A histidine on one of the target's helices lies beneath several binder side chains at once, both hydrophobic and acidic. The target is a MarR family winged helix-turn-helix transcriptional regulator from Micrococcales, and the binder is a 65-residue, two-helix minibinder.

Target sequence: MNTTDLEALRFVIAHELAESPVTPLQLARHLEISGASTSKLLDRLTASGHLARAPHPHDGRSRIVVATEHAHAQVRERLRGMHERMLEIAHDVPPSARTAAICFLDAMAEQLETEAAPERLTPPAP

Starting binder: MSEFRKIFRETLKEFARNLTILDELFERMEEDEDEELEEEALEVIEKLDYAAMFLKSLIKEYLKQ

Structure prediction before any mutation:
Amino acid sequence: MNTTDLEALRFVIAHELAESPVTPLQLARHLEISGASTSKLLDRLTASGHLARAPHPHDGRSRIVVATEHAHAQVRERLRGMHERMLEIAHDVPPSARTAAICFLDAMAEQLETEAAPERLTPPAP
Amino acid sequence: MSEFRKIFRETLKEFARNLTILDELFERMEEDEDEELEEEALEVIEKLDYAAMFLKSLIKEYLKQ
Repeated sequence: MNTTDLEALRFVIAHELAESPVTPLQLARHLEISGASTSKLLDRLTASGHLARAPHPHDGRSRIVVATEHAHAQVRERLRGMHERMLEIAHDVPPSARTAAICFLDAMAEQLETEAAPERLTPPAP
Repeated sequence: MSEFRKIFRETLKEFARNLTILDELFERMEEDEDEELEEEALEVIEKLDYAAMFLKSLIKEYLKQ
């Protein structure tokens, strides 16, 4: 499994967890490769049992790409070292800095929820 | 309001929630030496990793429109 294959699997898994279906077009855009290269990658990962095609949950005529349990397990094992290092980094961050990050994220999210956010993005009058 | 803003907001909230859970796990781990707590913290780290990747891809999609 090469680096591009791993990136493709990570992209699909991340979107599955966010309940955001992935189409072949979205994958091609993410990987910055051609449609032909994307088709070859999808065929390879399907043949190896890492990916599958499924009907789009909101449009049964569209197809999405989903990761199999095999892919989930392999990506988890492949990334375990990175995740262990990320845990160490997070543990070493002062608790007050983690609190500040949480407050920042919540405040930003609340601004996106208010109607004023679209009006604040209106270009200023000349 | 675009679908992008709604998904982006929900992603930020998920990030904040997982950081809160992680902070609580760190407090419990200081009181208890429990390998299950460490494994729970790694699972939260996994969620943060995937949320970050999803957020990155979401922003890239928005900018390509």

That histidine, the target's His83, meets the binder's second helix, while the first helix runs along the target from Arg98 to Glu113. All structures and binding outcomes here are computed, not measured. Each candidate is built on and compared with the reference, the best design so far. Replaced residues are always the binder's, and their contact partners the target's.

## Candidate 1: positions 8 and 22

There is reason to expect that Phe8His with Leu22Ala makes binding much weaker. His8 still rests on the target's Leu112 but is more polar, while Ala22 loses the leucine's light contact with Leu87 and Ala90. Either loss of hydrophobic surface could be responsible. The starting design remains the reference.

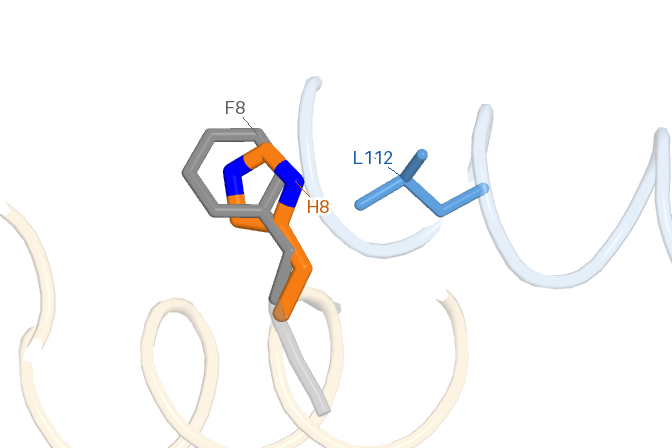
Phe8His beside the target's Leu112, with the old side chain gray, the new one orange and target residues blue. The close-ups each come from a single predicted structure, whose polar contacts are dashed; the description keeps to bonds found in a majority of the models.

## Candidate 2: positions 22 and 23

The binder is altered by Leu22His and Asp23Thr, and its predicted grip loosens sharply. No reliable bound arrangement emerges, so the new contacts are unknown. Removing the hydrophobic Leu22 or Asp23's salt bridge to the target's Arg98 might account for this. Neither replacement is kept.

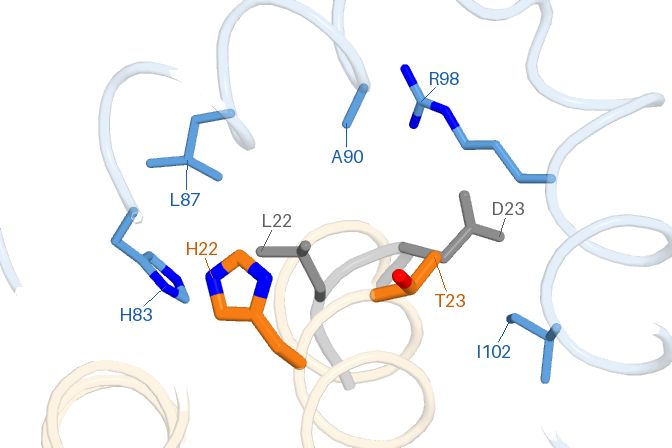
Leu22His and Asp23Thr near the target's His83, Leu87, Ala90, Arg98 and Ile102.

## Candidate 3: positions 53 and 54

Our model suggests that Met53Val with Phe54Tyr leaves recognition about the same. The shorter Val53 retains the target's Arg10 and Ala14 but loses Phe11, and Tyr54 covers His15, Ala18 and Ser20 as phenylalanine does. The binder's Tyr50 gains contact with Arg10. The reference stands.

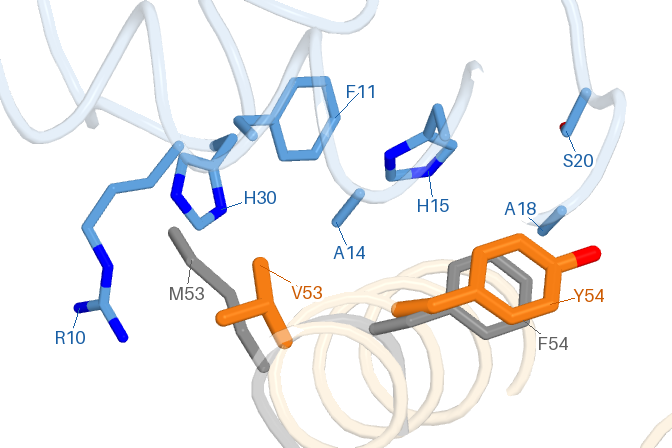
Met53Val and Phe54Tyr with the target's Arg10, Phe11, Ala14, His15, Ala18 and Ser20.

## Candidate 4: positions 12 and 61

Once Leu12Ala and Glu61Ile are introduced, the modelled interaction weakens greatly. Leu12 sits against the target's Met108 and Ala109, whereas alanine only grazes Leu105 and Ala109, probably leaving a gap. Ile61 also forfeits a salt bridge to Arg29. Both are dropped.

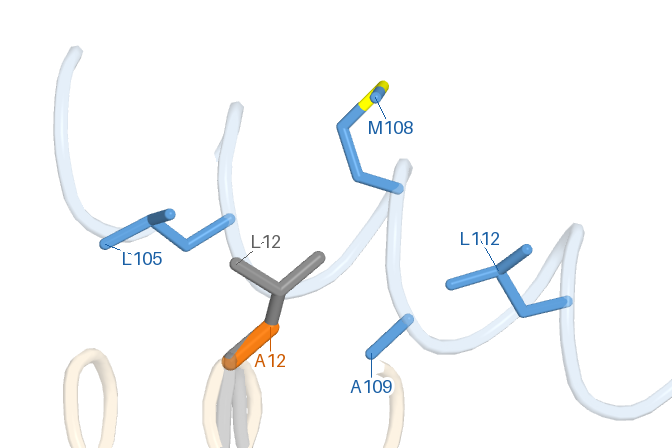
Leu12Ala among the target's Leu105, Met108, Ala109 and Leu112.

## Candidate 5: positions 9 and 30

With Arg9Ala and Glu30Asp, predicted affinity goes up. Ala9 gives up a salt bridge to the target's Glu113 yet still contacts it, along with Ala109 and Leu112. The shorter Asp30 turns a marginal contact with His91 into a hydrogen bond, and the binder's Tyr50 picks up Arg10. The credit cannot be divided, and both replacements enter the reference.

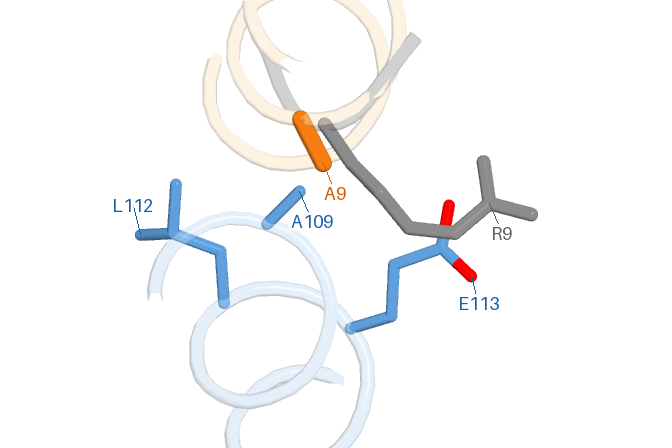
Arg9Ala facing the target's Ala109, Leu112 and Glu113.

## Candidate 6: positions 39 and 60

Glu39Arg with Lys60Arg is expected to make binding neither stronger nor weaker. Reversing the charge at 39 removes a salt bridge to the target's Arg80, and Arg60 exchanges a faint contact with Glu32 for faint ones with Arg29 and His30. These charges appear to contribute little. The reference is unchanged.

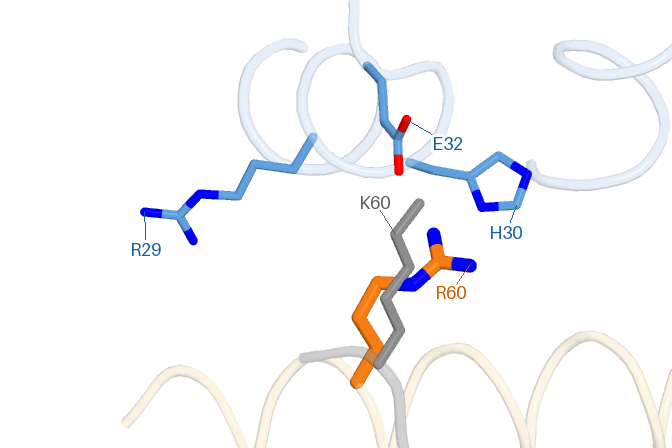
Lys60Arg near the target's Arg29, His30 and Glu32.

## Candidate 7: positions 50 and 57

The binder receives Tyr50Glu and Ser57Ala, and its computed grip stays much as it was. Glu50 loses the target's Arg10 and Leu17 but holds Ile13 and Ala14, perhaps through its methylene groups. Ala57, like serine, only skims Phe11 and His15. Neither is adopted.

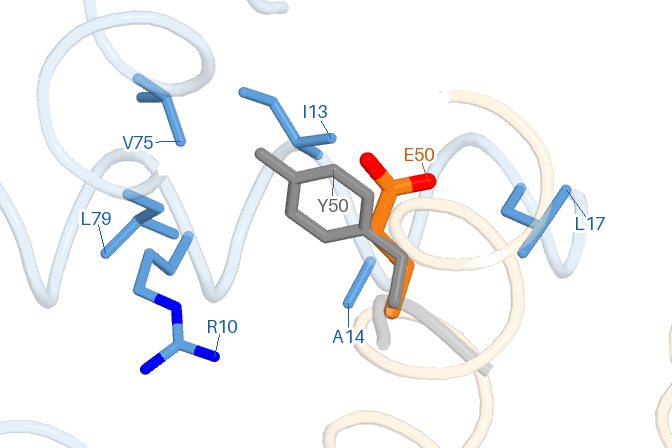
Tyr50Glu with the target's Arg10, Ile13, Ala14 and Leu17.

## Candidate 8: positions 22 and 45

Our model suggests that Leu22Lys with Ile45Arg severely hinders recognition. The binder cannot be placed with confidence. Ile45 ordinarily lies on the target's His83, Met86 and Leu87, with Leu22 nearby, and this largely nonpolar patch plausibly resists burying positive charges. The pair is discarded.

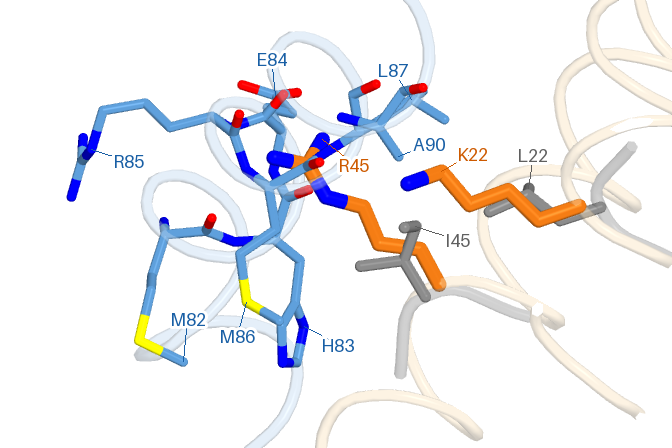
Leu22Lys and Ile45Arg, laid onto the earlier design's pose, near the target's His83, Met86, Leu87 and Ala90.

## Candidate 9: positions 12 and 49

Once Leu12Ser and Asp49Gly are in place, the predicted interaction is far weaker. Ser12 no longer reaches the target's Met108. Gly49 loses the salt bridge to Arg10 and the hydrogen bond and packing with His83, merely brushing Met86. Glycine may also destabilize the helix. The reference is retained.

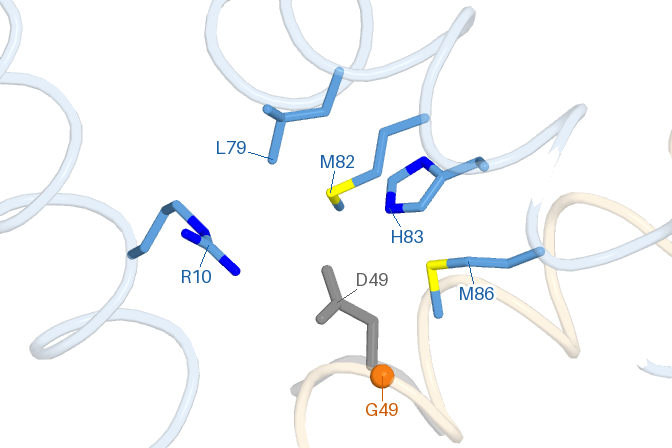
Asp49Gly with the target's Arg10, His83 and Met86.

## Candidate 10: positions 22 and 50

For Leu22Asn with Tyr50Gly, predicted affinity falls steeply. No dependable complex is obtained. Glycine removes the side chain covering the target's Ile13 and Ala14, which even glutamate contacts. Leu22 is again lost, suggesting that it matters beyond its slight target contact, perhaps by bracing the binder's helices. Neither replacement goes forward.

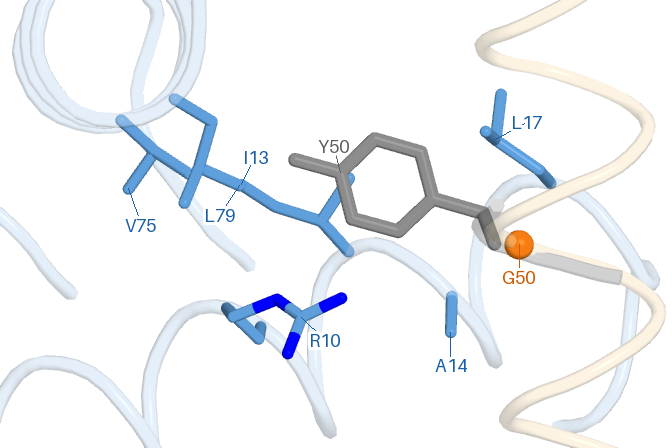
Tyr50Gly, laid onto the earlier design's pose, beside the target's Arg10, Ile13, Ala14 and Leu17.

## Candidate 11: positions 1 and 16

There is reason to expect that Met1Trp with Ala16Tyr makes binding much weaker. Yet Trp1 newly reaches the target's Pro118, and Tyr16 presses on Ile102, Leu105 and Asp106, which alanine scarcely meets, and hydrogen-bonds to Asp106. These added contacts do not explain the result. Both are set aside.

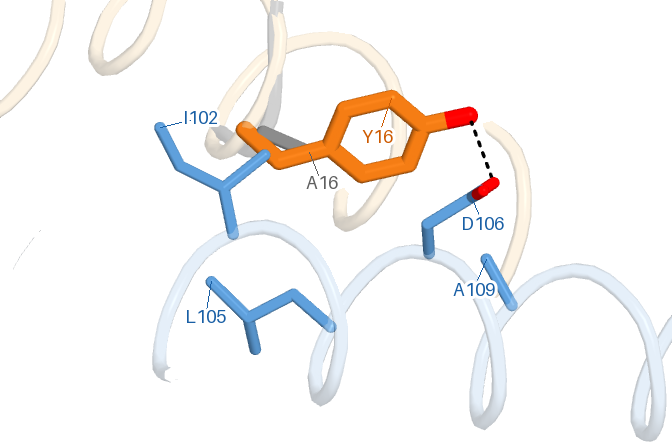
Ala16Tyr against the target's Ile102, Leu105, Asp106 and Ala109.

## Candidate 12: positions 12 and 45

The binder is altered by Leu12Glu and Ile45Val, and its modelled grip loosens greatly. Val45 preserves isoleucine's partners. Glu12 contacts the target's Leu105 and hydrogen-bonds to the Ala109 backbone, but abandons Met108. As with alanine and serine, losing leucine's hydrophobic fit is the likely cost. The reference holds.

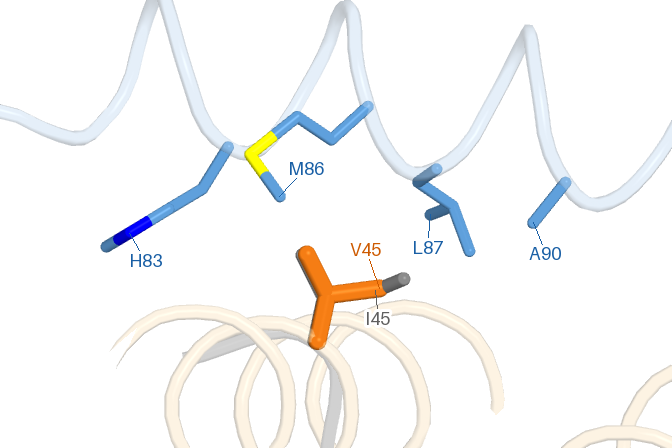
Ile45Val on the target's His83, Met86, Leu87 and Ala90.

## Candidate 13: positions 39 and 61

Our model suggests that Glu39Pro with Glu61Gln has little effect on recognition. Neither new residue contacts the target steadily, so the Arg80 salt bridge and a slight contact with Arg29 both seem dispensable. The reference keeps its glutamates.

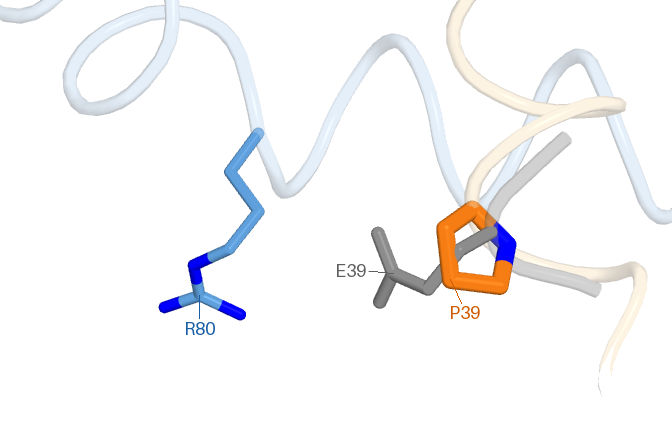
Glu39Pro near the target's Arg80.

## Candidate 14: positions 54 and 61

Once Phe54Thr and Glu61Phe are introduced, the computed interaction weakens. Thr54 only grazes the target's Ala14 and Ala18, where the ring spans His15, Ala18 and Ser20, and the binder's Tyr50 loses Arg10. Phe61 finds no stable partner. Since position 61 tolerates glutamine, the missing ring at 54 is the likelier cause. Neither is kept.

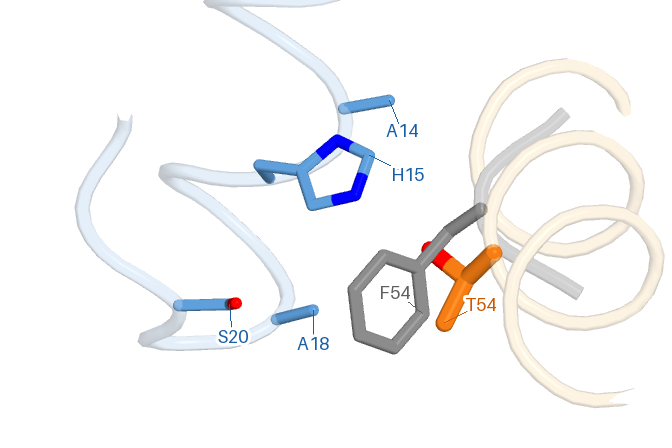
Phe54Thr with the target's Ala14, His15, Ala18 and Ser20.

## Candidate 15: positions 16 and 38

With Ala16Tyr and Glu38Asp, predicted affinity goes down. Asp38, like glutamate, hardly meets the target's Leu87. Tyr16 repeats its earlier contacts, but the binder's Ala9 and Lys13 lose Ala109, and its Phe15 loses Leu105. The bulky ring may prop the first helix away from the target. The reference stands.

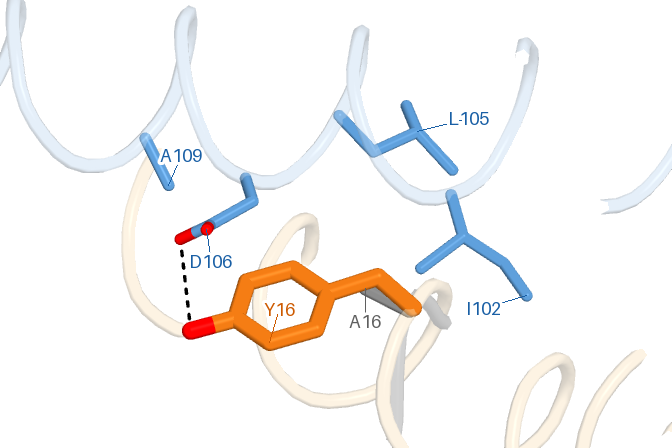
Ala16Tyr beside the target's Ile102, Leu105, Asp106 and Ala109.

## Candidate 16: positions 38 and 53

Glu38Tyr with Met53Val is expected to make binding stronger. Tyr38 settles against the target's Leu87, which glutamate only skims. Val53 again loses Phe11, and the binder's Phe15 loses Leu105. Because Met53Val appeared earlier in a neutral pair, the new aromatic packing is the more probable benefit, though it is not isolated. Both join the reference.

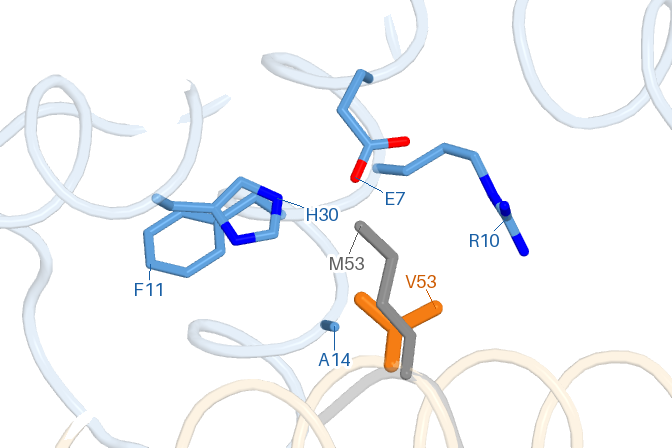
Met53Val near the target's Arg10, Phe11 and Ala14.

## Candidate 17: positions 5 and 23

The binder takes on Arg5Phe and Asp23Ser, and its predicted grip tightens. Phe5 lies against the target's Leu112, Glu115 and Ala116, which arginine only brushes in the reference. Ser23 trades the Arg98 salt bridge for a hydrogen bond and packing. The binder's Ser2 gains a hydrogen bond to the Ala116 backbone, and its Glu46 now packs against Arg76. Either replacement may contribute, and both are kept.

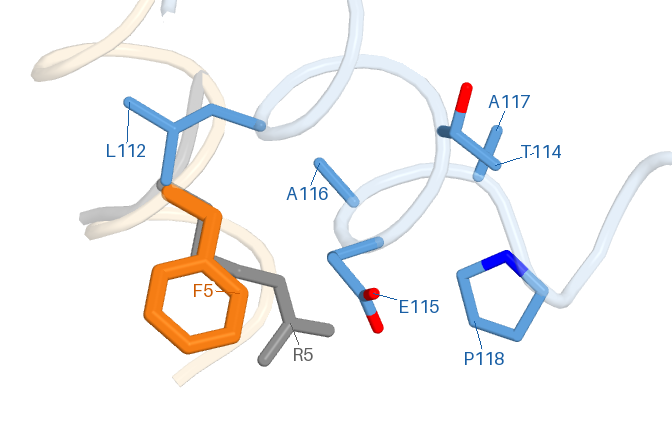
Arg5Phe with the target's Leu112, Glu115, Ala116 and Pro118.

## What the target asks of a binder

The best design carries Arg5Phe, Arg9Ala, Asp23Ser, Glu30Asp, Glu38Tyr and Met53Val. It is predicted to bind far better than the starting design, through a confidently modelled interface.

Final binder: MSEFFKIFAETLKEFARNLTILSELFERMDEDEDEELYEEALEVIEKLDYAAVFLKSLIKEYLKQ

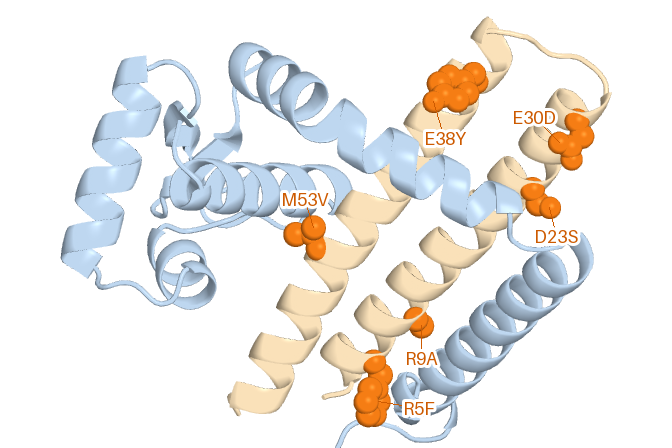
The final complex, with the target pale blue, the binder pale orange and side chains that differ from the start as orange spheres.

Although every inference rests on paired replacements, the predictions favor a hydrophobic framework. On the binder's first helix, this means phenylalanines at 5 and 8 against the target's Leu112, and leucines at 12 and 22. On the second, it means Tyr38 and Ile45 over the target's Leu87, and an aromatic ring at 54. The binder's Phe26 and Leu42 also cover Leu87, but are untested.

Among polar binder residues, the predictions favor keeping Asp49 between the target's Arg10 and His83, with short hydrogen-bonding side chains at 23 and 30 facing Arg98 and His91. Salt bridges from binder positions 9, 39, 60 and 61 appear optional. The changes to avoid are small or polar residues at 12 and 22 and tyrosine at 16, and, less certainly, arginine at 45 and glycine at 49 or 50.